The target is a DUF6933 domain-containing protein from Bacillota.

Target sequence: MELGLTIPLRRHLKMNSLPHGETPDRGACWDLHVITLRGRKSLLAVHCRSRYAFVLFGLSGAEWEALPATFLEGLRRSLGAAGVEPETAGEYLRRAGDIRLTRTHGRREVAFLNRAWEDVTALDHALDPARREQPLLDREVNAKPSRCAGYDGTGPARQRLARSLR

Starting binder sequence: MSELQRKQADRMGVPEEEREEKFKEIKEQILESLDEYDDGEDIDEEELLDEAELHFLAFASVPQAKKLLDSREEFKEMIRELLES

The two are predicted to dock like this:
Amino acid sequence: MELGLTIPLRRHLKMNSLPHGETPDRGACWDLHVITLRGRKSLLAVHCRSRYAFVLFGLSGAEWEALPATFLEGLRRSLGAAGVEPETAGEYLRRAGDIRLTRTHGRREVAFLNRAWEDVTALDHALDPARREQPLLDREVNAKPSRCAGYDGTGPARQRLARSLR
Amino acid sequence: MSELQRKQADRMGVPEEEREEKFKEIKEQILESLDEYDDGEDIDEEELLDEAELHFLAFASVPQAKKLLDSREEFKEMIRELLES
């Protein structure tokens, strides 16, 4: 699994420059960004194949320092809340393999992050400040029509997600 | 610091004493992004604005981000000024 970090996120983590992504399998790629929600540094993640997005609200310094583990736990919970069967999610995580940190996977994926962030800001009222995971916010973001390469026309990322994990 | 930059700093609620360093940091990050993904190919204006938005939105609050998106033409002009300076 490749986690592509934006430059702002890499700098938030105080990391050096990262290698380019190498895997041709966009289903195993996620691009990650740091955003501010209600004064709290939060993770925004987008799936490079489906454009599915999720938010982890108000991460602690320890959670930022353990970002691969924080992301995997957040992803597992986000997939569950989206209705992905635990066995399907488990098989996906096994196939995606060990985490590698890379640069973001391209300018298309940067645009995905920006558009997901616009949707998140329009839905700030759906944010639950008591929770790290944001199943209601994620559901509303992923219900919005969007275009994604490899899929015909415009449709919600939620509908693309299950197929893109297989 | 230009008048457009001051307007955007006001919209973002950046304290006066932090403005110059904040915009310097953002400019450096935008330029680094452009260098990491641009092997000498020209970037179109939409891609440039997507890169710039990414860096500004990383630290903007929800109210600040909404103001920035409502003033998108002024944001474009401010980014052109920032990168030319």
């Amino acid at each position: 699994m490749e986690l592509g970090l934006t430059i702002p996120l890499r700098r938030h983590l105080k990391m050096n420059s990262l290698p380019h992504g190498e895997t041709p399998d966009r289903g195993a790629c996620w691009d990650l960004h740091v955003i501010t929600l209600r004064g709290r540094k939060s993770l925004l993640a987008v799936h490079c194949r489906s454009r599915y997005a999720f938010v982890l609200f108000g991460l602690s310094g320890a959670e930022w320092e353990a970002l691969p583990a924080t992301f995997l736990e957040g992803l597992r919970r986000s997939l569950g809340a989206a209705g992905v069967e635990p066995e399907t999610a488990g098989e996906y995580l096994r196939r995606a393999g060990d985490i590698r940190l890379t640069r973001t996977h391209g300018r298309r994926e940067v645009a995905f992050l920006n558009r997901a962030w616009e949707d998140v800001t329009a839905l700030d009222h759906a944010l639950d400040p008591a929770r790290r995971e944001q199943p209601l916010l994620d559901r509303e973001v992923n219900a919005k029509p969007s275009r994604c390469a490899g899929y015909d026309g415009t449709g919600p990322a939620r509908q693309r997600l299950a197929r893109s994990l297989r | 610091m230009s008048e457009l930059q001051r307007k955007q700093a006001d919209r973002m609620g950046v304290p006066e004493e932090e403005r110059e360093e904040k915009f310097k940091e953002i400019k450096e990050q935008i330029l680094e992004s452009l260098d990491e993904y641009d092997d000498g190919e020209d970037i179109d204006e939409e891609e440039l604005l997507d890169e710039a938005e990414l860096h500004f939105l990383a630290f903007a609050s929800v109210p600040q981000a909404k103001k920035l998106l409502d003033s998108r033409e002024e944001f474009k002009e401010m980014i052109r000024e920032l990168l030319e300076s």

All structures and binding effects described here are computed, not measured.

## Trial 1: A58S + F59Y

In the binder's third helix, A58 rests against target P8 and hydrogen-bonds through its backbone to target T36, which F59 only grazes. Given A58S+F59Y, the binder is predicted to bind far worse. No reliable bound arrangement emerges. Each substitution adds a hydroxyl, and this pair alone cannot show which is at fault.

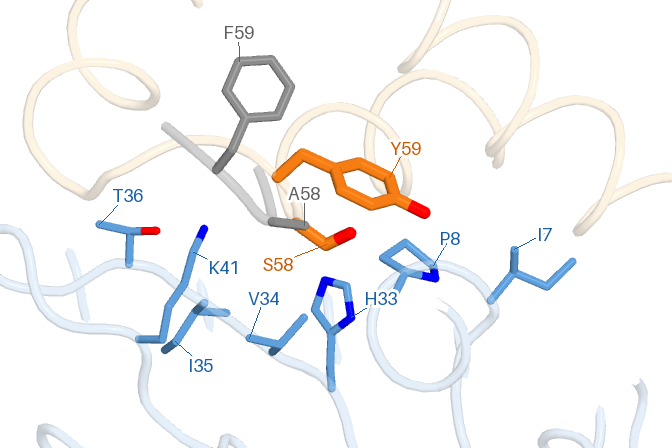
A58S+F59Y laid onto the earlier pose near target P8, H33 and T36, with old side chains gray, new ones orange and target residues blue. The close-ups each come from a single predicted structure, whose polar contacts are dashed; a bond that most other predictions lack is treated as absent in the text.

## Trial 2: S33D + L57R

Binder S33, in the second helix, brushes target I7, while L57 in the third lies against target W117. Swap in S33D+L57R and the expected result is a much weaker binder. The model cannot place it convincingly. Both substitutions put charge beside hydrophobic side chains, so either could be responsible.

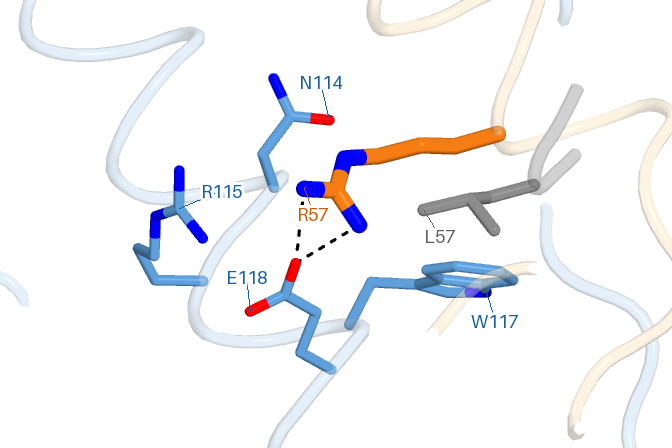
L57R near target N114, R115, W117 and E118.

## Trial 3: H55Y

Binder H55, in the third helix, sits against target I7 and P8. The H55Y variant's computed binding is far weaker than the working design's. Tyrosine keeps P8 but loses I7, and the binder also gives up E53's salt bridge to target R115 and L54's contact with target T6. The larger ring may nudge the helix out of position.

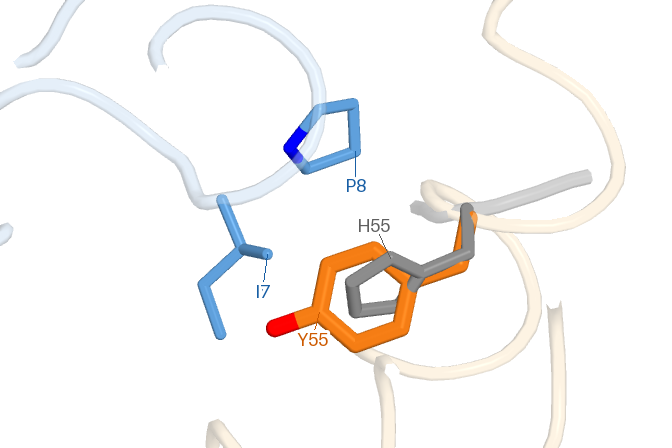
H55Y beside target I7 and P8.

## Trial 4: E28G + E47T

Binder E28, in the second helix, skims target R11, and E47 in the third leans on target R107. Predicted affinity falls with E28G+E47T. T47 still reaches R107, but G28 has no lasting contact. The binder also loses I43's contact with R107 and a hydrogen bond from Y37 to target T104. Removing acids near arginines could explain the drop, as could replacing good helix formers with poorer ones.

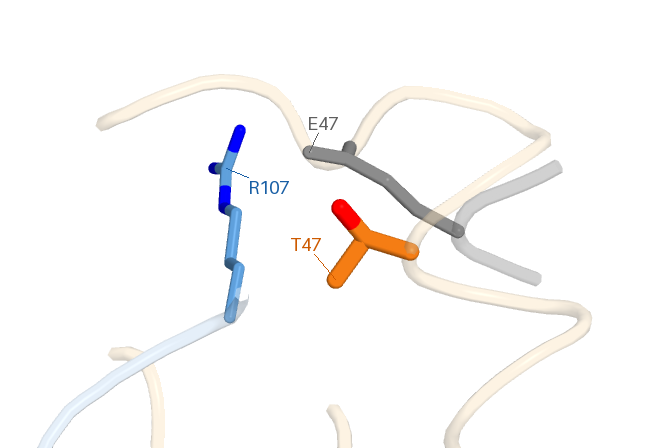
E47T beside target R107.

## Trial 5: S61Q + R72K

Binder S61, in a loop, lightly touches target T36. R72, in the fourth helix, forms a salt bridge with target E118 while sitting near the like-charged target R115. If the binder is given S61Q+R72K, it will likely bind far worse. The prediction yields no dependable complex, leaving no contacts to explain the loss or separate the substitutions.

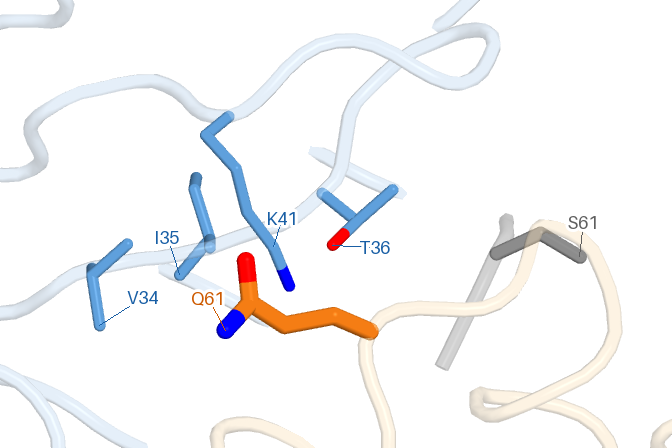
S61Q laid onto the earlier pose near target V34, I35, T36 and K41.

## Trial 6: Y37D + F59Y

Binder Y37, in the second helix, lies against target R103 and T104 and hydrogen-bonds to T104. F59 has only its glancing contact with target T36. Swap in Y37D+F59Y and the modelled binding gets stronger, so this becomes the working design.

D37 sits loosely by target T104, G106, R107 and V110, and Y59 grazes target R11. Binder D39 gains a salt bridge to target R107 and binder K66 meets target T121, though binder E32 loses its salt bridge to R11. Extra negative charge plausibly suits this arginine-rich surface, but neither substitution can be credited alone.

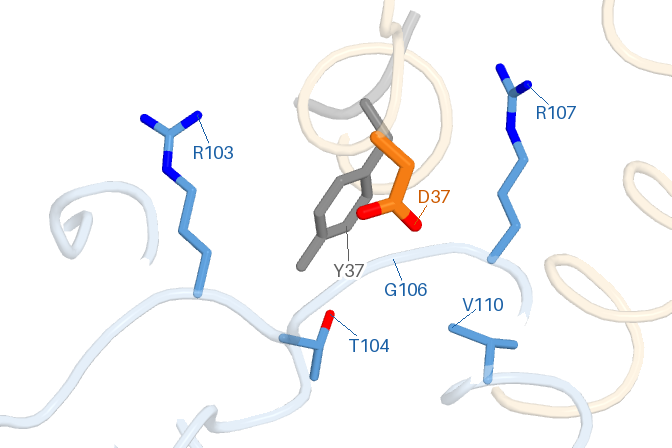
Y37D among target R103, T104, G106, R107 and V110.

## Trial 7: L54T + A65P

Binder L54, in the third helix, nestles among target T6, H33, V110 and N114, while loop residue A65 touches target W117. For the L54T+A65P variant, predicted binding is much weaker than the working design's. P65 keeps W117, but T54 holds only V110, now with a hydrogen bond to its backbone. The binder shifts, pulling its Q29 and E32 off target I7. Threonine probably underfills leucine's space, though proline may also distort the loop.

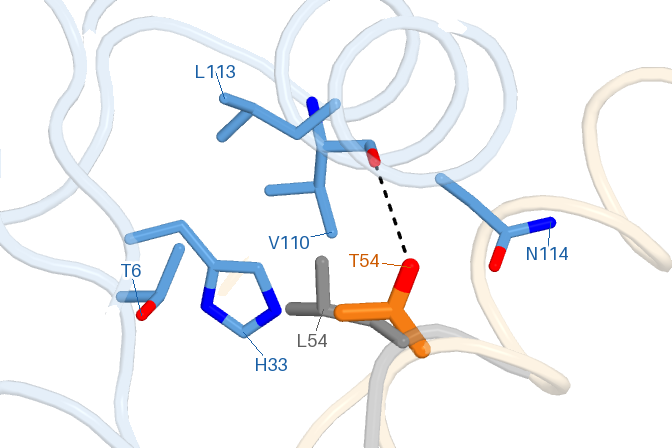
L54T among target T6, H33, V110, L113 and N114.

## Trial 8: E32L + L54W

Binder E32, in the second helix, contacts target I7, and L54 occupies its niche by target H33 and V110. Computed affinity drops sharply after E32L+L54W. No credible docking is found. Tryptophan is hydrophobic but may be too bulky for the niche, although E32L could share the blame.

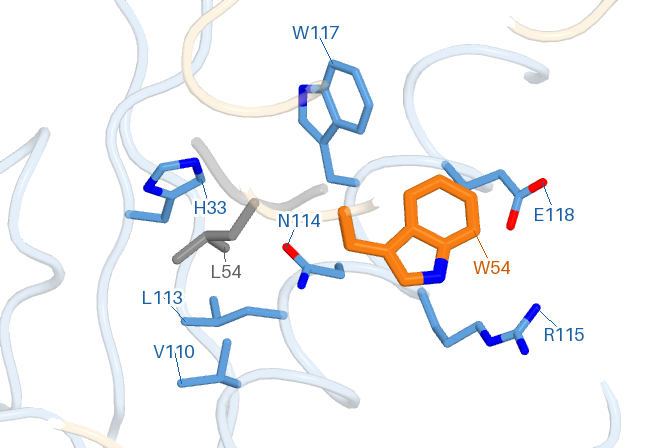
L54W near target H33, V110, L113, N114 and W117.

## Trial 9: E25I + A65R

Binder E25, in the second helix, just reaches target R11, and A65 touches target W117. With E25I+A65R, the binder will likely bind about as well as before, and the working design stands. I25 remains marginal, while R65 keeps W117 and adds target T121. Elsewhere, binder D39 loses its salt bridge to target R107, and binder E47 moves from R107 to target R108. Gains and losses may simply cancel.

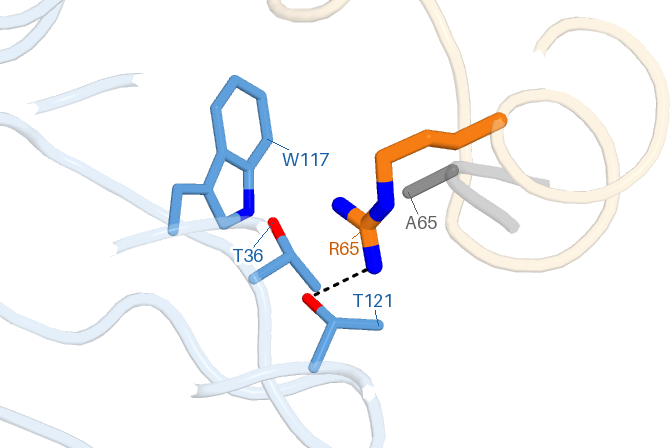
A65R near target T36, W117 and T121.

## Trial 10: L54Q

This substitution changes only the binder leucine that sits among target T6, H33, V110 and N114. Swap in L54Q and the prediction is a far weaker binder, with no trustworthy placement on the target. Glutamine is roughly leucine's size but polar. Together with the threonine and tryptophan variants, this suggests that the niche needs both hydrophobic character and the right shape.

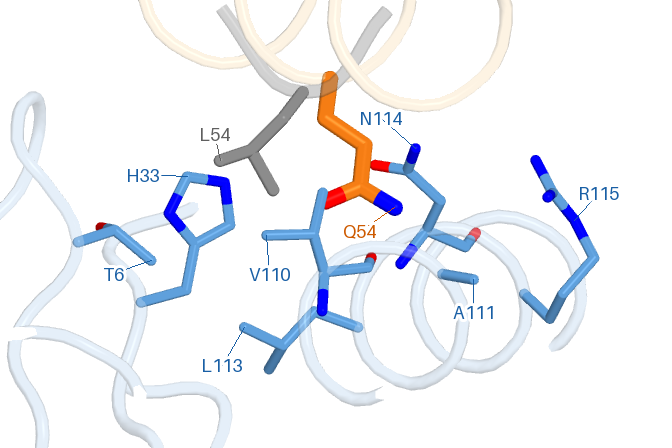
L54Q laid onto the earlier pose among target T6, H33, V110, L113 and N114.

## Trial 11: A58F + K66I

Binder A58 rests on target P8, while loop residue K66 lies against target T121 and hydrogen-bonds to its backbone. The A58F+K66I variant's modelled binding falls far below the working design's. No convincing complex forms. Phenylalanine may not fit where a methyl group did, and isoleucine has no side-chain donor for a hydrogen bond, so both are suspects.

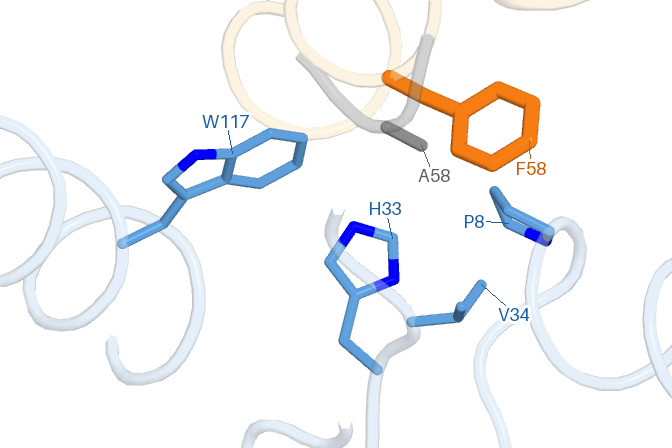
A58F near target P8, H33, V34 and W117.

## Trial 12: A58S

Here the binder's alanine against target P8 changes on its own. Expected affinity is greatly reduced by A58S, and the binder's position again becomes uncertain. This substitution could therefore account for trial 1 by itself. Since both serine and phenylalanine accompany large losses, the spot probably needs something small and nonpolar.

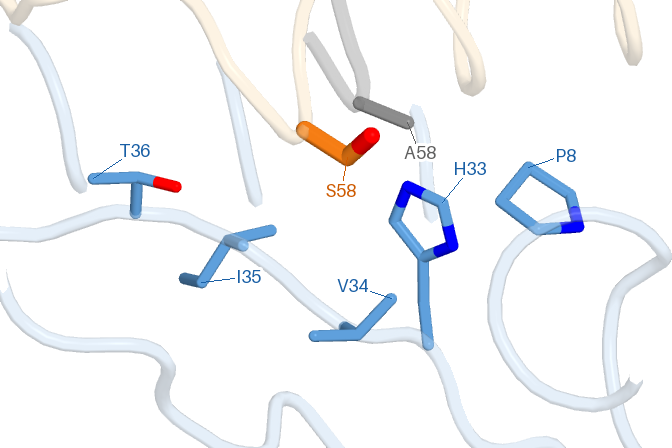
A58S near target P8, H33, V34, I35 and T36.

## Trial 13: D50S + E53Q

In the binder's third helix, D50 and E53 both form salt bridges with target R115. D50 also touches target A111 and hydrogen-bonds to target N114. Given D50S+E53Q, the binder is predicted to bind much worse. Both new residues hydrogen-bond to N114, but the salt bridges vanish, and binder L54 slips off target T6. Neutral hydrogen bonds seem a poor replacement for charge pairing with R115.

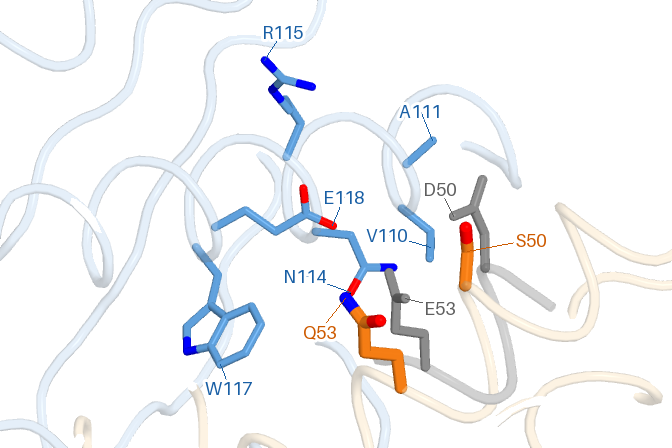
D50S+E53Q near target A111, N114, R115 and E118.

## Trial 14: S61N

Binder S61 sits in the loop after the third helix, at the fringe of target T36. Swap in S61N and the computed result is a stronger binder, which becomes the working design.

N61 itself makes no persistent target contact. Instead the binder shifts, with its Q29 and E32 leaving target I7, its D38 meeting target R107, and its D42 forming a backbone hydrogen bond with target R108. Asparagine may favor a different loop shape, but its contacts do not explain the gain. Nor does the result contradict trial 5, which used the longer glutamine and also changed binder R72.

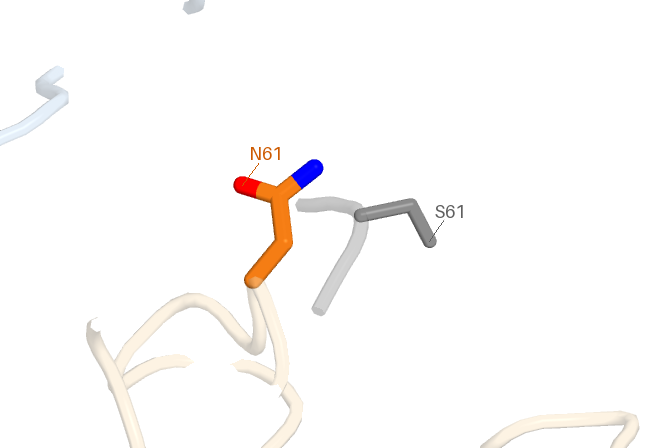
S61N with the old binder laid onto the new pose, and no target residue close enough to draw.

## Trial 15: D37G

Binder D37 makes only faint contacts, with target I7, T104, G106, R107 and V110. The D37G variant's predicted binding is weaker than the working design's. G37 grazes only R107. Binder D38 trades packing against R107 for a salt bridge to it, and binder E51 loses target A111. Aspartate may contribute through its charge, or glycine may loosen the second helix.

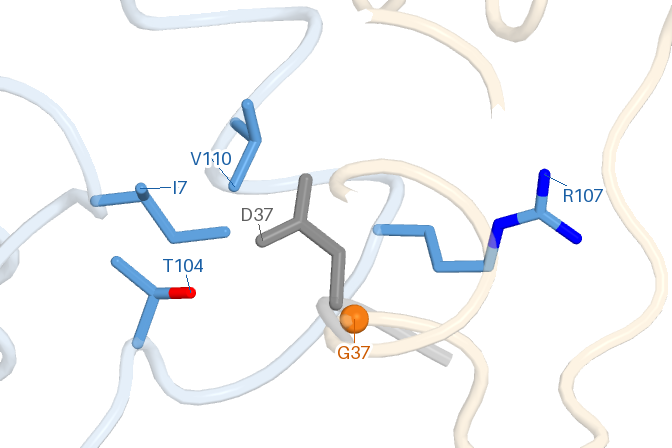
D37G near target I7, T104, R107 and V110.

## What this target wants

The best design comes from trial 14 and carries Y37D+F59Y+S61N. It is predicted to bind far better than the starting binder, with a confidently modelled interface.

Final binder sequence: MSELQRKQADRMGVPEEEREEKFKEIKEQILESLDEDDDGEDIDEEELLDEAELHFLAYANVPQAKKLLDSREEFKEMIRELLES

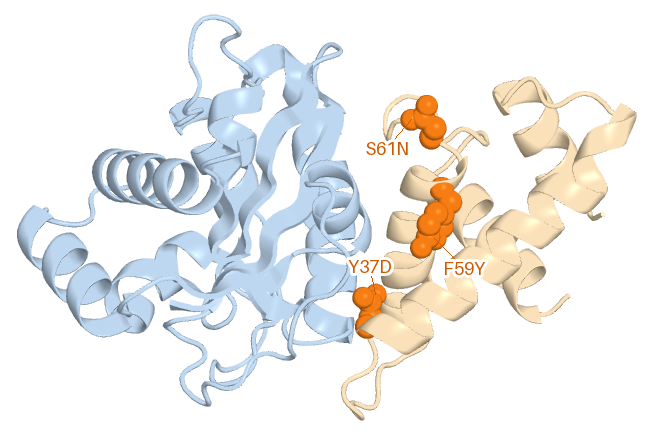
The final complex, with the target pale blue, the binder pale orange and the Y37D+F59Y+S61N side chains as orange spheres.

The predictions favor a closely fitted core on the binder's third helix. Position 54 wants leucine, which in the final complex sits among target P8, H33, V110, L113, N114 and W117. Position 58 wants alanine against target P8, and position 55 prefers histidine to tyrosine beside target I7. Leucine at 57 against target W117 also looks worth keeping, though it was changed only in a pair.

Around that core, the predictions favor acids facing the target's arginines. Binder E36 pairs with target R10, E51 with R107, E41 and E47 with R108, and D50 with R115. The charges reverse at target E118, which pairs with binder K67 and R72. Aspartate fares better than glycine at binder position 37, and asparagine better than serine at 61, although neither makes a firm contact.

The changes to avoid, by these predictions, are polar or bulky side chains at binder positions 54 and 58, a larger ring at 55, and neutralizing 50 and 53 together.